The target is a cupin domain-containing protein from Spirochaetota.

Target sequence: MIKKKNEMVTSVREKMRGGNGSVLATSLMDEGTIAHCRLFSELKLEKGCSIGQHDHVNETEYYLITGGQGIVTEADGEKTVSAGDLVITGGGASHAIRNEGDEPLTFIALIILD

Starting antibody Fv, with VH and VL each numbered sequentially: VH: EVQLVQSGAEVKKPGSSVKVSCKASGGIFYSHDDSWVRQAPGQGLEWMGGIDYIFGTTNYAQKFQGRVTITADESTSTAYMELSSLRSEDTAVYYCARKGFLPEDEPSWGQGTLVTVSS VL: NFMLTQPHSVSESPGKTVTISCTRSSGDIGRSKVYWYQQRPGSAPTTVIYRDDKRPSGVPDRFSGSIDSSSNSASLTISGLKTEDEADYYCQSDDPINGLWVFGGGTKLTVL

Computed backbone of the complex, before any changes:
């Protein structure tokens, strides 16, 4: 099976998790089609946009960065991420991510339930 | 199965605010959307706004923007809708409604809360 | 944004079949899930169909939902009509761009 890009729905999420601006979320699979998966989407943040700090309890979130650069805020500070990097947050840990760069920040977000 | 239980009926004066609660028996975790819908006497269902728990965002119908605030307290499994600057035309039954994102998550409705705004 | 258009009323005899339409004015109805709610007089709405064609527990299998992409519409079909089916029926779908719910205007079903 191949799901074509034009079959995917994009939505705009304002102030996601209390962040700034907008996040464009493209659903990669219809909701509920992947066992134990709460989110499988491509997220896009233009310059100045962010996802606010939030925690992940009884689940793990993965960000696979596909484009641009981001700044991830974890409990121990801020860290720069770029294409190819994997951000892993679970076990009650928290994170935020923002785009201060000139290019769009894009990543695949995957949430797997414990 | 999730049960949604709302706070009781309220009588309010014009210009005041009302805050309606909606408690979920199964918690808010795995809830995908909680929405607030009202129905004026003899009228259809009107969406006011809602919370998307996956993205942590709140959306409001344009008609209610600036007057409605929707929040949730995960520790008590309770969502809230507050409507300010009440007018007589805000007299309605207010419902909370829940959609699940998973195919096995059946949607549910609260029992409704009558809010009467009288001068 | 878009509208969902339902007939204002429908009627049919007990034992017969009725279909209530829900037509989306713009955007592909197949890119969102459609929900159907039943509301009896004086009662809260209850869900009879969710995610296009699924029945909650306790909803009889004589209730069915379908999507017709060529007419950009959803349908609620109730076979074997009973007098207890007399109610208002609302369809609902989402605006996926803005994250908003849209309700149809409602259909009053009379069982004669």
């Amino acid at each position: 099976m191949i799901k074509k890009k034009n079959e995917m729905v994009t939505s705009v999420r304002e102030k996601m998790r209390g962040g700034n601006g907008s996040v464009l979320a493209t659903s990669l699979m219809d909701e509920g089609t992947i066992a134990h998966c709460r989110l499988f989407s491509e997220l896009k943040l233009e310059k100045g946009c962010s996802i606010g700090q939030h925690d992940h309890v009884n689940e793990t979130e993965y960000y696979l960065i596909t484009g641009g650069q981001g700044i991830v805020t974890e409990a121990d500070g801020e860290k720069t991420v770029s294409a190819g990097d994997l951000v892993i947050t679970g076990g009650g840990a928290s994170h935020a991510i923002r785009n201060e760069g000139d290019e769009p920040l894009t990543f695949i977000a995957l949430i797997i339930l414990d | 199965e999730v049960q949604l239980v709302q706070s009781g009926a309220e009588v309010k004066k014009p210009g005041s605010s009302v805050k309606v609660s909606c408690k979920a028996s199964g918690g808010i975790f795995y809830s995908h959307d909680d929405s607030w819908v009202r129905q004026a006497p003899g009228q259809g269902l009107e969406w006011m706004g809602g919370i998307d728990y996956i993205f942590g965002t709140t959306n409001y119908a344009q008609k209610f923007q600036g007057r409605v605030t929707i929040t949730a307290d995960e520790s008590t499994s309770t969502a809230y809708m507050e409507l300010s600057s009440l007018r007589s035309e805000d007299t309605a039954v207010y419902y909370c409604a829940r959609k699940g994102f998973l195919p096995e998550d059946e949607p549910s409705w609260g029992q409704g809360t009558l809010v009467t705004v009288s001068s | 944004n878009f509208m969902l258009t339902q007939p204002h009323s429908v009627s049919e005899s007990p034992g017969k079949t009725v279909t209530i339409s829900c037509t989306r004015s713009s955007g592909d109805i197949g890119r969102s899930k459609v929900y159907w709610y039943q509301q009896r007089p004086g009662s809260a709405p209850t869900t009879v169909i969710y995610r296009d064609d699924k029945r909650p527990s306790g909803v009889p299998d004589r209730f069915s939902g379908s999507i017709d992409s060529s007419s950009n519409s959803a349908s609620l079909t109730i076979s074997g009509l009973k007098t207890e089916d007399e109610a208002d029926y609302y369809c609902q779908s989402d605006d996926p761009i803005n994250g908003l719910w849209v309700f149809g205007g409602g259909t009053k079903l009379t069982v004669l």

All structures and binding effects described here are computed rather than measured, so however plausible, they remain predictions.

## Trial 1: VH I54L

VH I54, in CDR-H2, rests against target R38 and L39, and its backbone hydrogen-bonds to target R17. What does I54L do to the predicted strength of the complex?

Result: It weakens it, so the starting design remains the current lead. Leucine keeps the same contacts, which leaves the loss unexplained, though isoleucine's branching may fit this surface better.

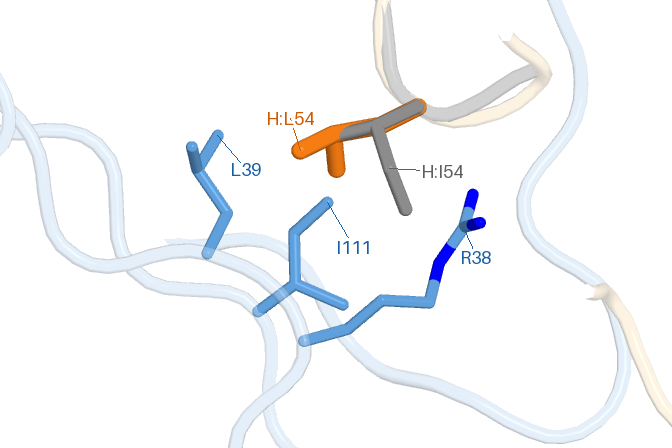
VH I54L, with the old side chain gray, the new one orange, and target R38, L39 and I111 blue. These views use one predicted model apiece and draw its polar contacts as dashes; a bond that most other predictions lack is treated as absent in the text.

## Trial 2: VH Y53S

VH Y53, in CDR-H2, only grazes target R17 and R38. True or false: the Y53S variant and the current lead are predicted to bind about equally?

Result: False; predicted binding is far worse, and tyrosine stays. The variant cannot be placed reliably on the target. The ring may support the loop's shape, since its slight target contacts hardly explain the loss.

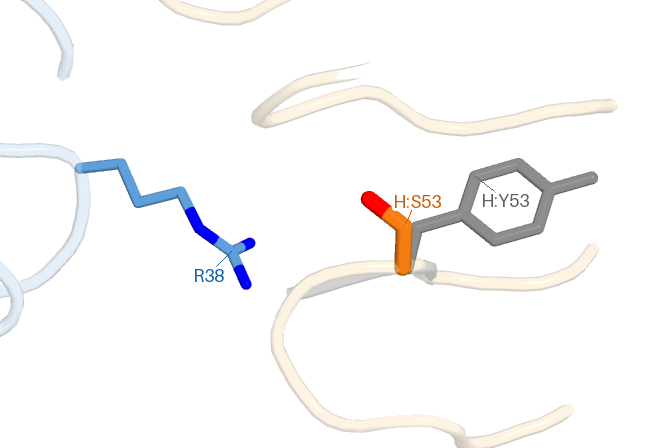
VH Y53S beside target R38.

## Trial 3: VL I97S

VL I97, in CDR-L3, shares a backbone-to-backbone hydrogen bond with target V12. How does the I97S variant compare with the current lead in expected affinity?

Result: It matches the lead closely and is not carried forward. Serine only brushes target T10, S11 and V12, suggesting that neither the hydrophobic side chain nor that bond contributes much.

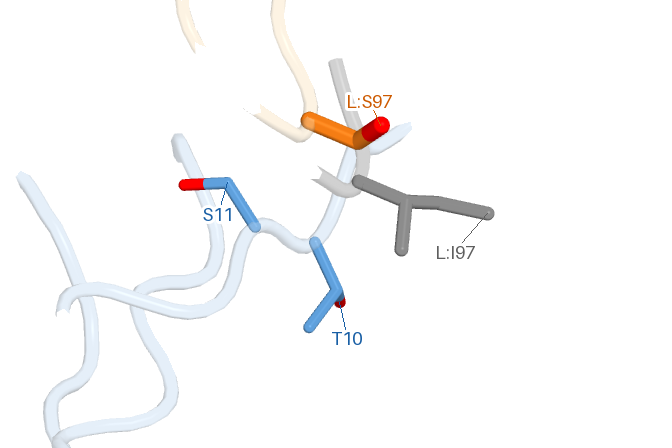
VL I97S beside target T10 and S11.

## Trial 4: VH T57Y

VH T57, in CDR-H2, lies against target R13 and M16. How does T57Y affect the modelled strength of the complex?

Result: It weakens it greatly, and threonine stays. No dependable bound structure emerges. A plausible reason is that tyrosine is too bulky for the space threonine occupies.

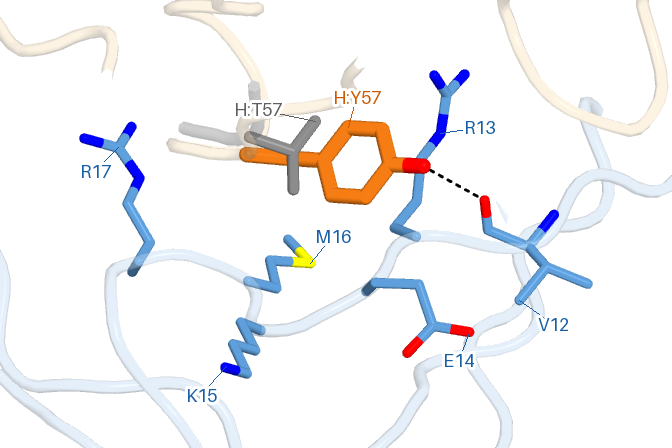
VH T57Y beside the target stretch from V12 to R17.

## Trial 5: VH F55Y

VH F55, in CDR-H2, nestles among target R13, M16, A25 and L39, with a main-chain hydrogen bond to target R17. The claim is that F55Y leaves predicted binding about the same. True or false?

Result: False; the variant is predicted to bind better and becomes the current lead. Tyrosine keeps the ring contacts and hydrogen-bonds to target S41, while the bond to R17 drops out. Its hydroxyl probably helps by reaching a polar partner within a largely nonpolar pocket.

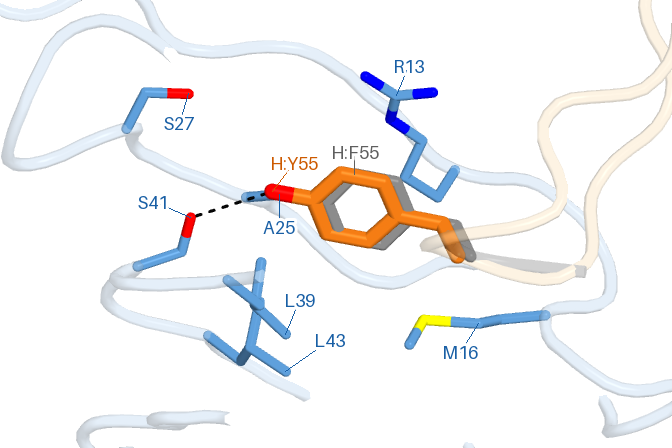
VH F55Y among target R13, M16, A25, L39 and S41.

## Trial 6: VL P96L

VL P96, in CDR-L3, touches target V9. Where does the P96L variant stand against the current lead in computed affinity?

Result: It outperforms the lead and replaces it. Leucine still contacts V9. Elsewhere, VH F101 gains a backbone hydrogen bond with target G32, and VH L102 settles against target H36 and L113. Exchanging rigid proline for a larger, more flexible residue may help neighboring CDR-H3 seat itself.

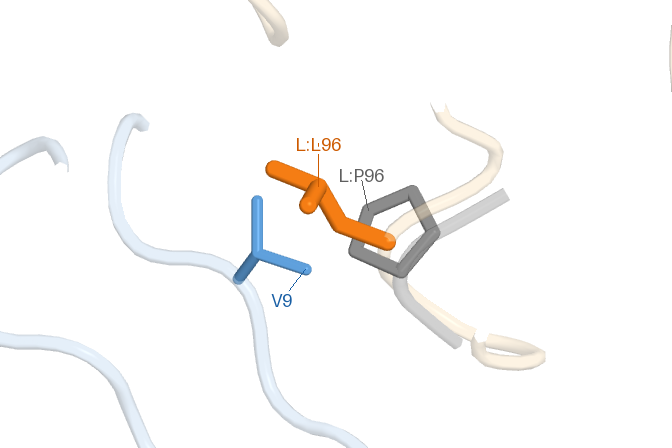
VL P96L beside target V9.

## Trial 7: VH Y55F

VH Y55 sits among target R13, M16, A25 and L39 and hydrogen-bonds to target S41. With VL L96 in place, what does Y55F do to the predicted strength of the complex?

Result: It weakens it sharply, so tyrosine is kept. Phenylalanine retains the ring contacts and recovers the backbone bond with target R17, but cannot hydrogen-bond to S41. Both directions of this swap point to the hydroxyl as the useful feature.

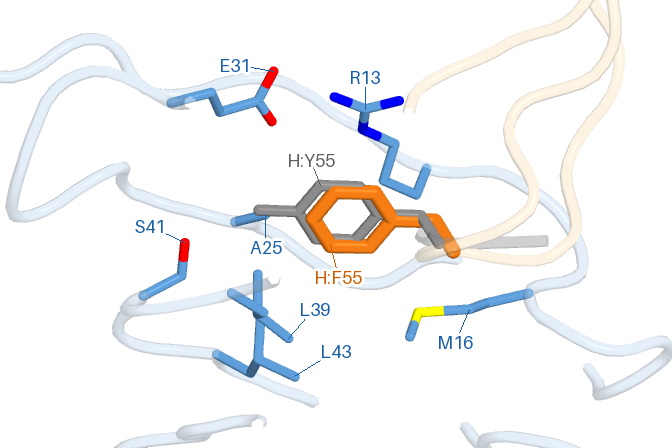
VH Y55F among target R13, M16, A25, L39 and S41.

## Trial 8: VH D52Q

VH D52, in CDR-H2, forms a salt bridge with target R13. Is it true that the D52Q variant and the current lead are expected to bind about equally?

Result: No; predicted binding is far worse, and aspartate stays. Neutral glutamine makes only glancing contact with R13. VH Y55 trades its bond to target S41 for a backbone bond with target R17, and VH G56 loses its own bond to R17. The substitution seems both to remove a charge pair and to unsettle the loop.

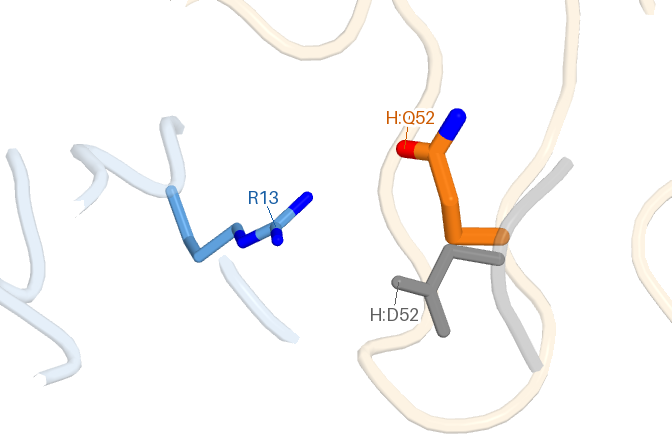
VH D52Q beside target R13.

## Trial 9: VH F101S

VH F101, in CDR-H3, makes a backbone-to-backbone hydrogen bond with target G32. How does the predicted affinity of the F101S variant compare with that of the current lead?

Result: It is higher, and the variant becomes the current lead. Serine contacts target R38 instead. VH S31 gains a backbone hydrogen bond to R38, VL R31 bonds to the backbone of target E7, and VL K33 meets target D30. Removing the bulky ring may let several loops sit closer.

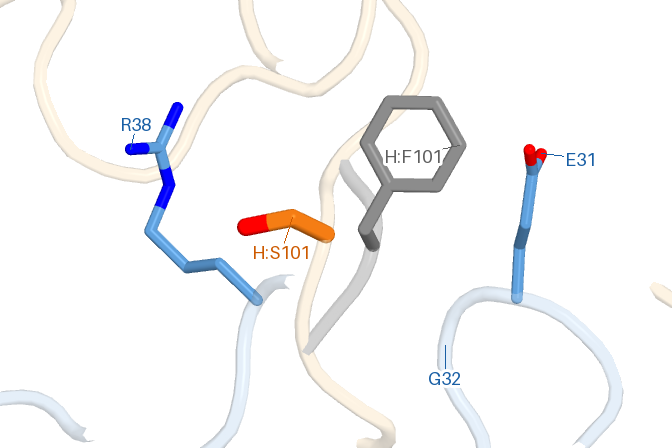
VH F101S with target E31, G32 and R38.

## Trial 10: VH G56D

VH G56, in CDR-H2, hydrogen-bonds to the main chain of target R17. What happens to the computed strength of the complex with G56D?

Result: It falls steeply, so glycine stays. Aspartate lies against R17 without that bond. Hydrogen bonds appear from VH T57 to target R13 and VH S101 to target G32, but vanish from VH S31 to target R38, VH Y53 to target R17 and VL R31 to target E7. The turn probably needs glycine's backbone freedom more than a negative charge near arginine.

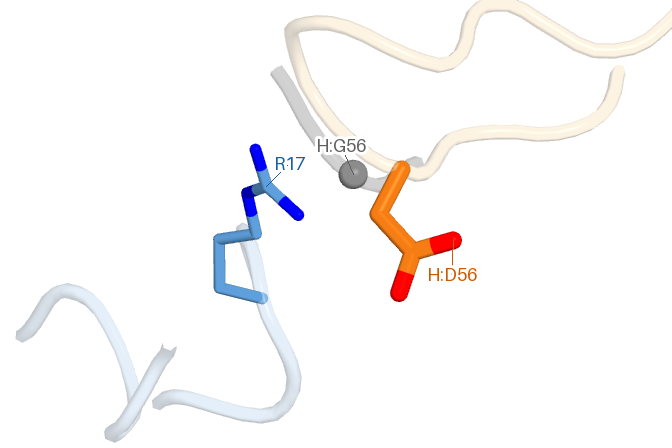
VH G56D beside target R17.

## Trial 11: VH D52E

VH D52 pairs with target R13 while lying near the like charge of target E31. True or false: D52E leaves modelled binding about unchanged?

Result: False; modelled binding is far worse, and the lead stands. The salt bridge survives, and bonds form from VH Y55 to target R17 and VL R51 to target E31. However, VH Y30, S31 and H32 lose interactions with target L113, R38 and E31, respectively. Glutamate and glutamine are both longer than aspartate, so length appears to matter even when charge is preserved.

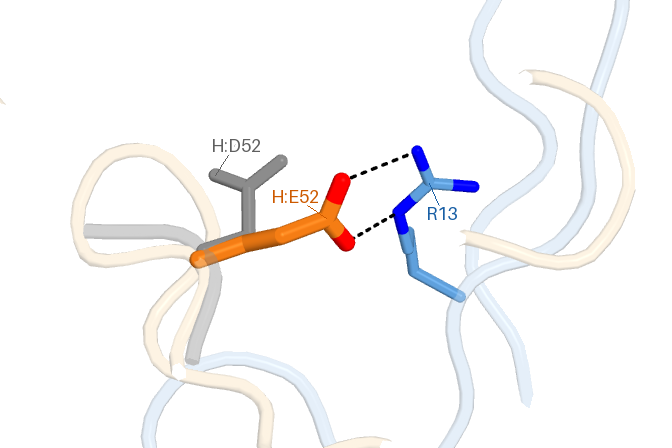
VH D52E beside target R13.

## Trial 12: VL R31K

VL R31, in CDR-L1, hydrogen-bonds to the backbone of target N6, E7 and M8 and lies along target E7 and V9. How does the R31K variant fare against the current lead in predicted affinity?

Result: The two are about level, and arginine is retained. Lysine keeps the bond to N6 and still lies along E7 and V9. A long, positive hydrogen-bond donor seems sufficient, even without the other bonds.

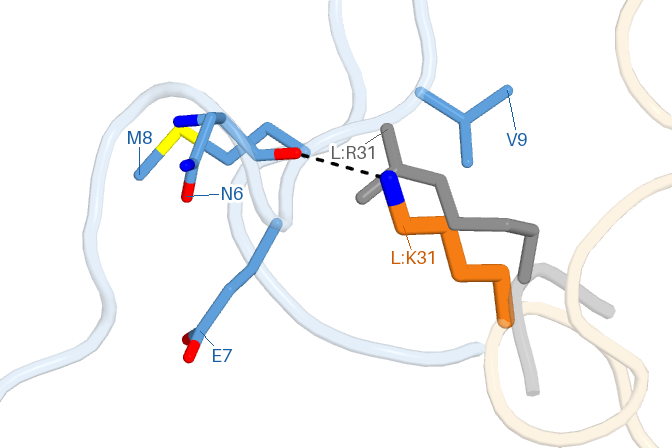
VL R31K with target N6, E7, M8 and V9.

## Trial 13: VH L102S

VH L102, in CDR-H3, presses against target H36 and L113. What does L102S do to the expected strength of the complex?

Result: It weakens it severely, and leucine stays. The variant's position on the target is too uncertain to assign contacts. Small, polar serine presumably cannot cover the patch that leucine buries.

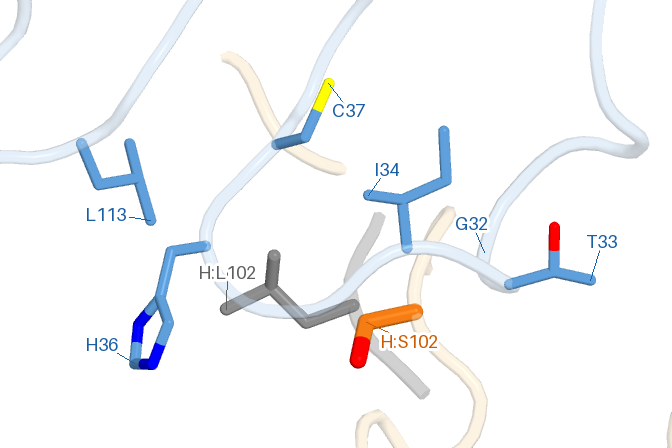
VH L102S, overlaid on the earlier design's pose, with target G32, I34, H36 and L113.

## Trial 14: VH L102H

VH L102, with its contacts to target H36 and L113, now becomes histidine. The claim is that the L102H variant and the current lead have about equal predicted affinity. True or false?

Result: False; the variant is predicted to bind far worse and is set aside. Histidine touches target G32 instead. VL R51 gains a bond to the backbone of target E31, but VH P103 loses contact with target T33 and I34, and VL R31 loses its bond to target N6. Taken with serine, this suggests that the site needs nonpolar character as well as size.

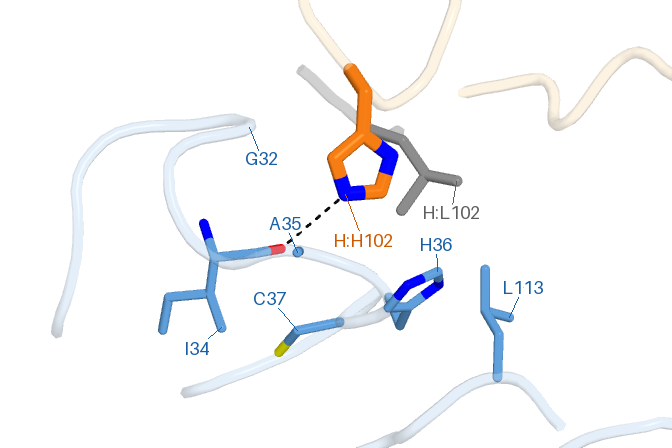
VH L102H with target G32, I34, H36 and L113.

## Trial 15: VL R31W

VL R31 donates hydrogen bonds to the backbone of target N6, E7 and M8 and leans on target E7 and V9. How does the R31W variant compare with the current lead in modelled affinity?

Result: It falls short, so arginine stays. Tryptophan keeps only the V9 contact, and VH S31 loses its bond to target R38. Unlike arginine or lysine, the rigid ring apparently cannot bring a donor to these backbone carbonyls.

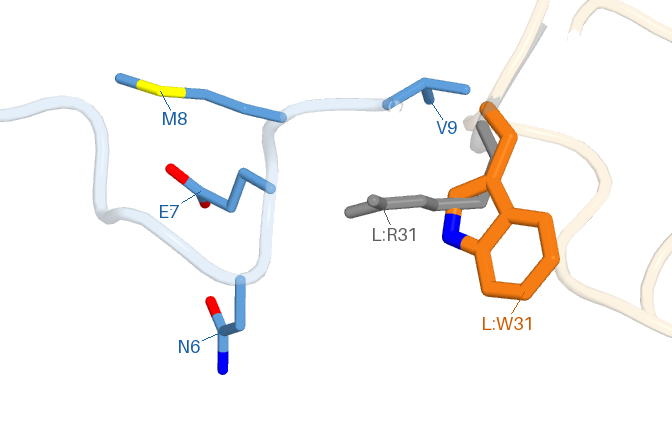
VL R31W with target N6, E7, M8 and V9.

## What does this target want from a binder?

The best design overall carries VH F55Y + VH F101S + VL P96L. It is predicted to bind far better than the start, and its interface is modelled with confidence.

Final sequence: VH: EVQLVQSGAEVKKPGSSVKVSCKASGGIFYSHDDSWVRQAPGQGLEWMGGIDYIYGTTNYAQKFQGRVTITADESTSTAYMELSSLRSEDTAVYYCARKGSLPEDEPSWGQGTLVTVSS VL: NFMLTQPHSVSESPGKTVTISCTRSSGDIGRSKVYWYQQRPGSAPTTVIYRDDKRPSGVPDRFSGSIDSSSNSASLTISGLKTEDEADYYCQSDDLINGLWVFGGGTKLTVL

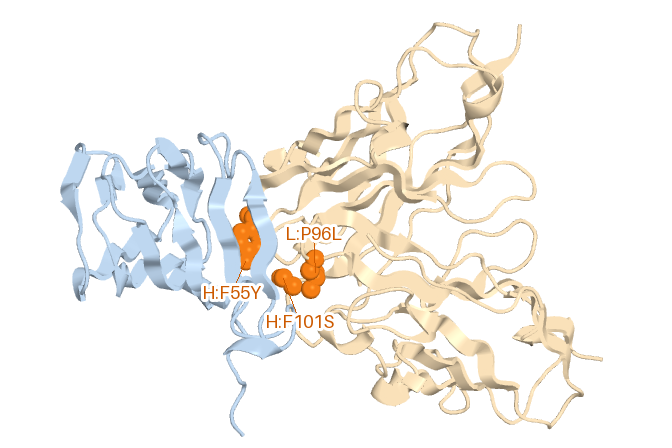
The final complex, with the target pale blue, the binder pale orange and the side chains that differ from the start as orange spheres.

The predictions favor a closely fitted CDR-H2. That means a short, acidic aspartate at VH 52 for target R13, and tyrosine at VH 55 to sit among target R13, M16, A25 and L39 while bonding to S41. Around them, they favor keeping VH Y53, the branched I54, the flexible G56 and the compact T57.

In CDR-H3, they favor small serine over phenylalanine at VH 101, and nonpolar leucine at VH 102 against target H36 and L113. Leucine is preferred to proline at VL 96, beside target V9. Either arginine or lysine suits VL 31, facing the target backbone around N6, and VL 97 tolerates serine.

The predictions argue against lengthening VH 52, shrinking VH 53 to serine, removing the hydroxyl at VH 55, adding bulk at VH 56 or 57, or making VH 102 polar. Leucine at VH 54 and tryptophan at VL 31 carry smaller but clear predicted costs.